The target was a CAP-Gly domain-containing protein from Phytophthora.

Target sequence: MGKCGSSKQNEPDTKSNAAPKSQHVEPEKAPKPAPTIGSKVCIHGKHAGFAGHVHYAKGEFVGVALSSPVGKNDGSVKGVRYFECSPSHGLMVRPNDVTLAA

Starting binder sequence: SARMMARRLTRELLKEDNDGVIMHVLFPKARKGLLSNRMLDSMIRESRRLRARGDASADDRDKLDLIIEIAREIRAKNQ

Computed backbone of the complex, before any changes:
């Protein structure tokens, strides 16, 4: 649970559906919105396979506090504080670089 | 000129080790109106040129893709 890689994808679990689930969610239809603060996310790209919680989300980028010290900052960049986390646990990414884990 | 400044900014951002610096630099400049559509187009063009070089590293390509993505987003908001 601390790292992304435990795949619990709902769709490929079984073929036969006794009770179809709601199709209220529109997959791949909208631009990727920023996740809300507190959301657990998985990282893509060169930090793929790591997970963390969103601590900053202003629509421009997402600040994630990773569970491991594989990030780039402590929540601040160039003396400007965006969020707080342990040293080397912070990472600033684009919304397209994260996926909701929960 | 906007083109020369765009090329210099792109190259300076590529030197940074912290990927967050790219976002820290570009979004405040955009809010202050310092990134014209001409400058953004020049940044995108220069980033694509550098990305296509045979000696571009994977890390460089990732940073250049980020610059392109952000510049396109800012350009769309300038409309």
């Amino acid at each position: 649970m601390g790292k992304c890689g435990s795949s619990k994808q709902n769709e490929p679990d079984t073929k036969s559906n006794a009770a179809p689930k709601s199709q209220h969610v529109e997959p791949e239809k909208a631009p990727k919105p920023a996740p809300t603060i507190g959301s657990k996310v998985c990282i893509h790209g060169k930090h793929a396979g790591f997970a963390g919680h969103v601590h900053y989300a202003k629509g421009e980028f997402v600040g994630v506090a990773l569970s491991s010290p594989v990030g780039k900052n402590d929540g601040s960049v160039k003396g400007v504080r965006y969020f707080e986390c342990s040293p080397s646990h912070g990472l600033m990414v684009r919304p397209n670089d994260v996926t909701l884990a929960a | 000129s906007a083109r020369m400044m765009a090329r210099r900014l792109t190259r300076e951002l590529l030197k940074e080790d912290n990927d967050g610096v790219i976002m820290h630099v570009l979004f405040p400049k955009a809010r202050k109106g310092l990134l014209s559509n001409r400058m953004l187009d020049s940044m995108i063009r220069e980033s694509r040129r550098l990305r296509a070089r045979g000696d571009a590293s994977a890390d460089d390509r990732d940073k250049l893709d980020l610059i392109i993505e952000i510049a396109r987003e800012i350009r769309a908001k300038n409309q």

All structures and outcomes here were predicted rather than measured, and real binding may differ.

## Design 1: D59Y and E73K

With D59Y and E73K, the binder fell far below the starting design in silico and had no reliable binding pose. On its fourth helix, D59 had only grazed target K46, whereas E73 had formed a salt bridge with target R94. Lysine would put like charges face to face there, a plausible cause, although the tyrosine may have contributed. The starting design remained the current lead.

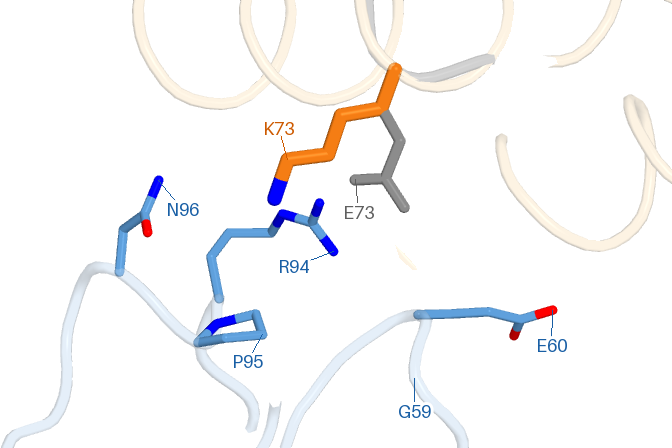
E73K laid onto the earlier pose near target E60 and R94, with the old side chain gray, the new one orange and target residues blue. Each close-up shows one of several predicted models, with close polar atoms joined by dashes; the discussion ignores those that don't recur across predictions.

## Design 2: R72Q and K77R

R72Q and K77R, both in helix 4, were predicted to stabilize the complex. Position 72 made no lasting target contact before or after. K77 had made none either, but R77 formed a salt bridge with target E60. Arginine's longer reach and broad charged group probably explained the gain, though it was not tested alone. This design became the current lead.

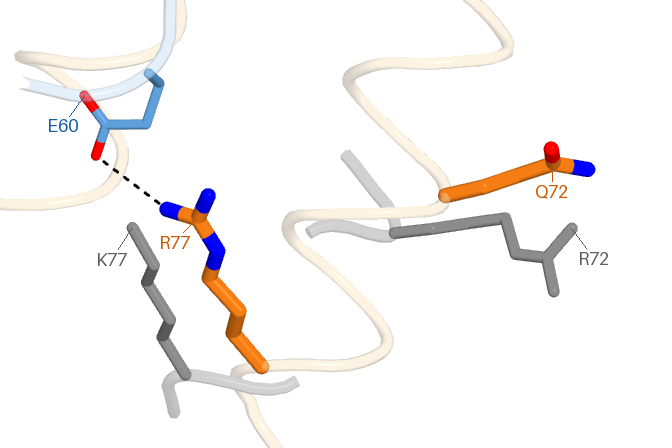
K77R and R72Q, shown with target E60.

## Design 3: H24W and K63R

The H24W and K63R design badly underperformed the current lead in silico, and its placement became uncertain. H24, in helix 2, had nestled against target V77, K78 and V80 while hydrogen-bonding to Y82. Tryptophan may have been too large to preserve that arrangement. Binder K63 had merely brushed target K46, making it the less likely cause.

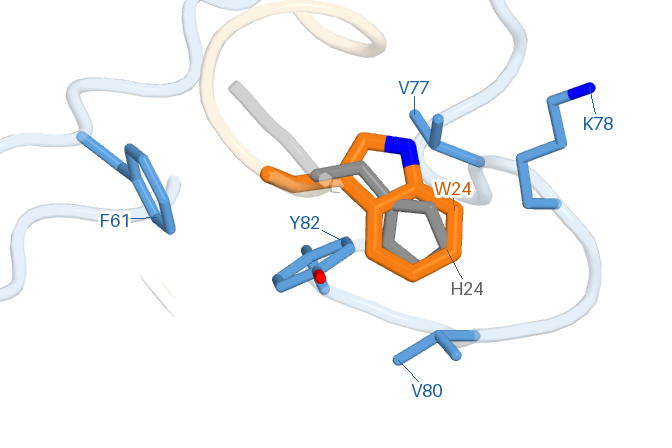
H24W among target F61, V77, K78, V80 and Y82.

## Design 4: F27W and E73S

Combining F27W with E73S was predicted to destabilize the complex severely, leaving no dependable pose. F27, in helix 2, had rested against target E60, where a larger ring might not fit. Serine at 73 was too short and lacked the charge to replace the salt bridge with target R94.

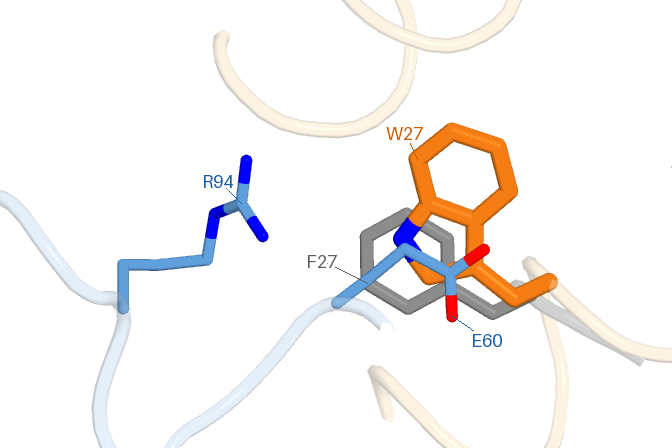
F27W laid onto the earlier pose beside target E60 and R94.

## Design 5: D62I and E73D

D62I with E73D fell well short of the current lead in silico, and the model could not place the binder with confidence. Isoleucine removed a helix 4 acid that had lain against target K46. Aspartate kept the charge at 73 but, being a carbon shorter, may not have reached target R94. Either change could have been responsible.

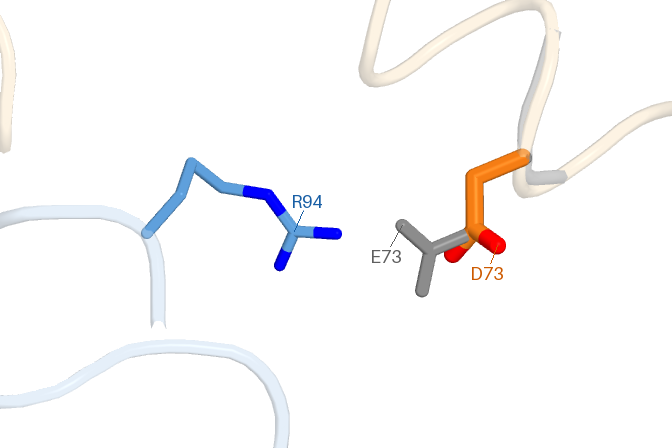
E73D laid onto the earlier pose near target R94.

## Design 6: M23N and R77S

A large predicted destabilization followed M23N and R77S, with no trustworthy pose. M23, in helix 2, had packed against target F61, M92, V93 and R94, a largely nonpolar surface ill suited to a short, polar asparagine. Serine also gave up the salt bridge from binder R77 to target E60.

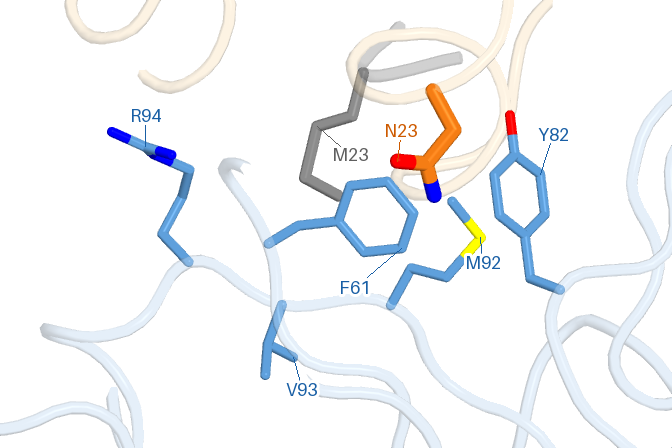
M23N laid onto the earlier pose among target F61, Y82, M92, V93 and R94.

## Design 7: N18Y and F27R

The binder carrying N18Y and F27R underperformed heavily in silico and lost its defined position. N18, in the loop before helix 2, had touched target K72, and tyrosine may have crowded that spot. Arginine at 27 might have paired with target E60, but it removed the aromatic ring and brought positive charge near target R94.

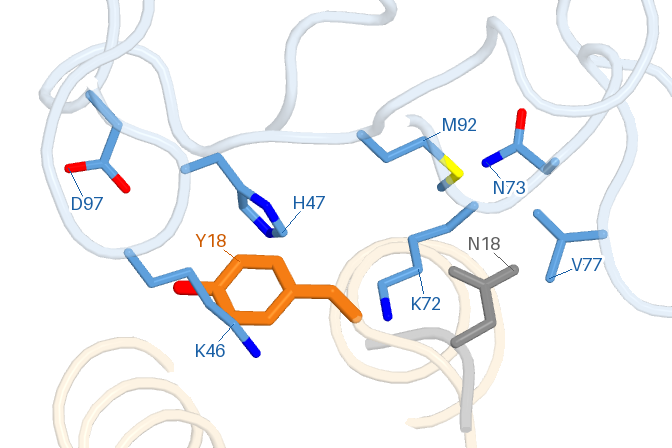
N18Y laid onto the earlier pose near target K46, H47, K72 and N73.

## Design 8: L66A and E69K

L66A and E69K together were predicted to destabilize the complex greatly, and no clear pose emerged. Both helix 4 residues had engaged target R94, L66 by packing and E69 through a salt bridge. Alanine offered less surface and lysine reversed the charge, so the arginine probably lost both kinds of support.

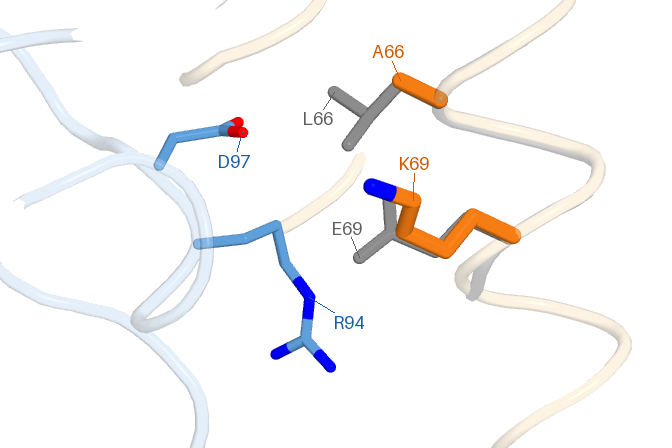
E69K and L66A laid onto the earlier pose beside target R94 and D97.

## Design 9: F27N and E69Y

Introducing F27N and E69Y left the binder far behind the current lead in silico, its orientation unresolved. Asparagine could not match the broad face that F27 had presented to target E60. Tyrosine can stack on arginine, but it could not reproduce the charge pairing between binder E69 and target R94.

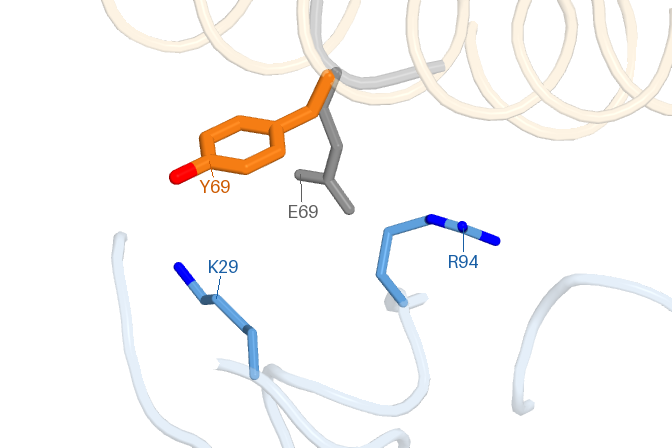
E69Y laid onto the earlier pose near target K29 and R94.

## Design 10: D62M and L66M

For D62M with L66M, the prediction was a much less stable complex of uncertain geometry. Methionine at 62 removed the negative charge beside target K46, as isoleucine had. At 66 it stayed hydrophobic, but its flexible, unbranched chain may have supported target R94 less well than leucine.

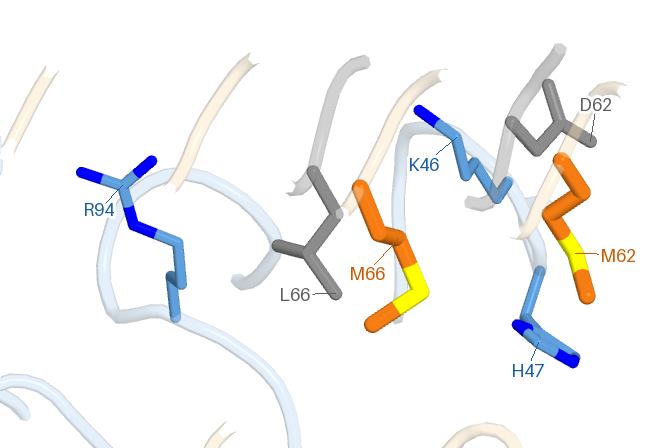
L66M and D62M with target K46, H47 and R94.

## Design 11: M4R and F27Y

M4R and F27Y underperformed in silico, although the binder kept a defined pose. Position 4, in helix 1, had no persistent target contact with either side chain. Y27 still touched target E60 and also reached F61 and R94, while binder L66 lost its packing against R94. The added hydroxyl may have disturbed the fit around this arginine, so broader contact at one position did not ensure a better design.

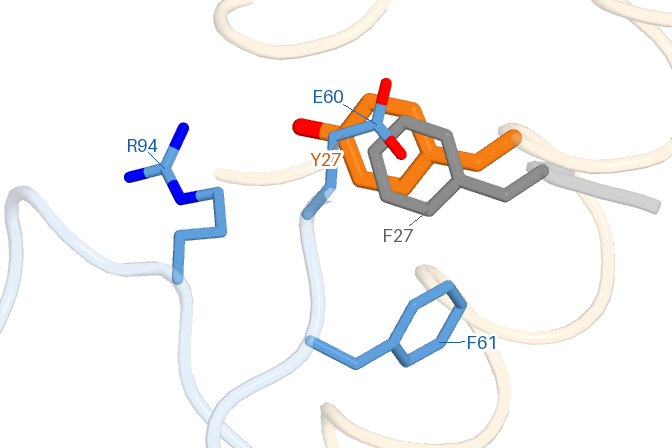
F27Y against target E60, F61 and R94.

## Design 12: D59N and E73L

The pair D59N and E73L was predicted to be strongly destabilizing and yielded no convincing pose. In the current lead, D59 formed a salt bridge with target K46, and E73 with target R94. Both replacements were roughly the original size but neutral, suggesting that charge mattered at one or both sites.

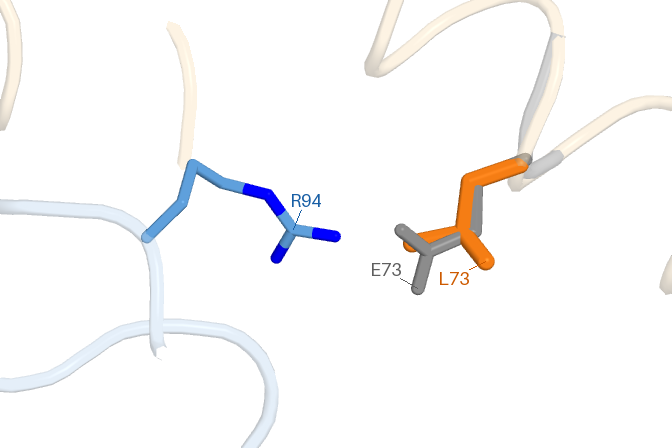
E73L laid onto the earlier pose next to target R94.

## Design 13: V21A and L66R

Performance in silico dropped steeply with V21A and L66R, and the binding mode became unclear. V21, in helix 2, had packed against target V77 and K78, which alanine would cover less fully. Arginine at 66 replaced a nonpolar support for target R94 with a potentially repulsive charge.

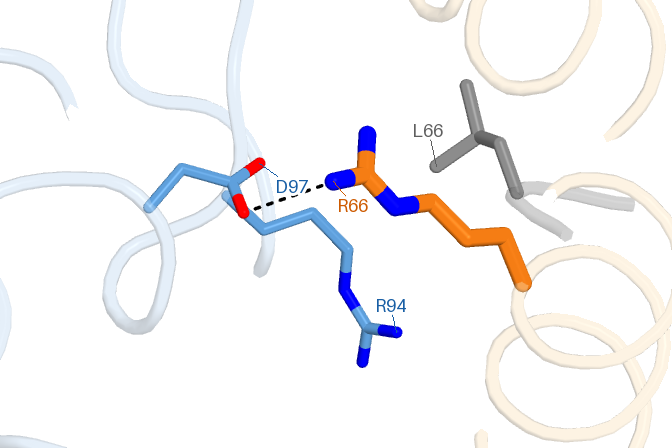
L66R near target R94 and D97.

## Design 14: E16I and E73Y

E16I plus E73Y greatly destabilized the modelled complex, which had no well-defined arrangement. Isoleucine could not keep the salt bridge from the binder's loop to target K78, nor tyrosine the one to target R94. Every replacement of E73 had fared poorly, which pointed to a need for glutamate, though each had come with a second mutation.

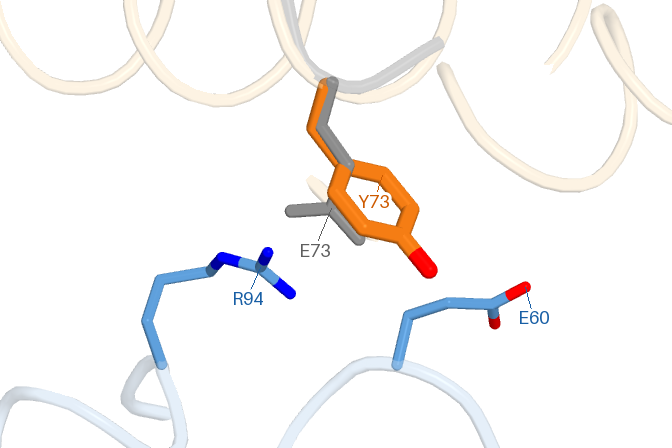
E73Y laid onto the earlier pose near target E60 and R94.

## Design 15: R31I and I70E

With R31I and I70E, the design underperformed by a wide margin in silico and could not be reliably positioned. R31, in helix 2, had formed a salt bridge with target E60, and I70, in helix 4, had packed against target R94. Glutamate at 70 might have attracted that arginine, but it sacrificed nonpolar packing and added an acid near E60 just as R31 was removed.

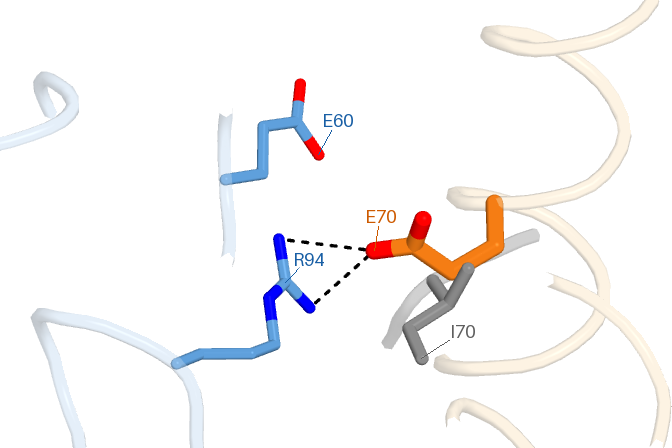
I70E near target E60 and R94.

## Design 16: N18D and D60N

N18D and D60N far outperformed the current lead in silico. D18 kept the contact with target K72 and added a hydrogen bond to target N73. Nearby, binder D17 gained a salt bridge with target K72, and binder D19 gained packing against target K46. Aspartate, unlike tyrosine, preserved asparagine's size, and its charge probably helped seat the loop among these lysines. Binder position 60, in helix 4, made no sustained contact either way, though an indirect effect remained possible. Both mutations were kept.

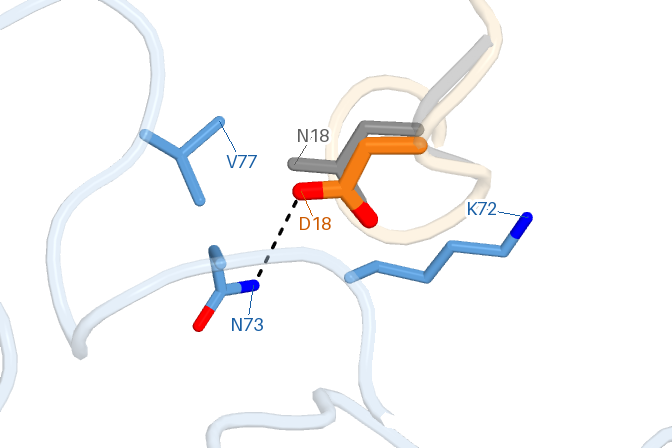
N18D beside target K72, N73 and V77.

## What the predictions favored

The best design carried N18D, D60N, R72Q and K77R. It far outperformed the starting binder in silico and had a confidently predicted interface.

Final binder sequence: SARMMARRLTRELLKEDDDGVIMHVLFPKARKGLLSNRMLDSMIRESRRLRARGDASADNRDKLDLIIEIAQEIRARNQ

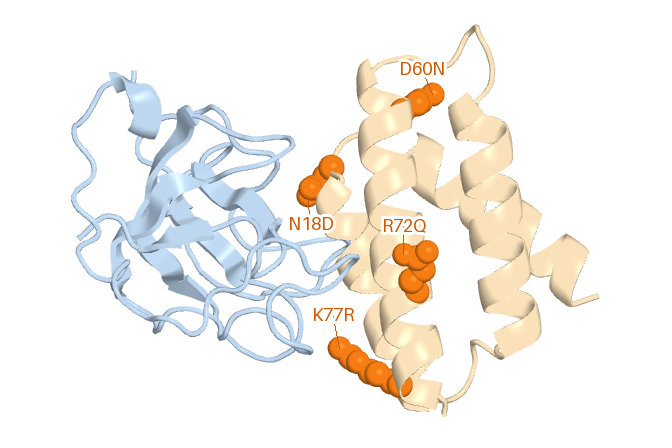
The final complex, with the target pale blue, the binder pale orange and side chains that differ from the start as orange spheres.

The predictions favored a nonpolar center surrounded by complementary charges. In helix 2, flexible M23 covered target F61, M92 and V93, compact V21 met target V77 and K78, H24 hydrogen-bonded to target Y82, and F27 lay against target E60 and R94. Target R94 was best served by glutamates at binder positions 69 and 73, with branched hydrophobic residues at 66 and 70. Target E60 suited arginines at 31 and 77. Acids at binder positions 16 to 19, 59 and 62 complemented the region of target K46, K72 and K78.

Because mutations came in pairs, these individual preferences remained inferences. Taken together, the predictions argued against neutralizing or reversing the interface acids, shortening E73, enlarging H24, replacing F27, and making the hydrophobic contacts smaller or more polar.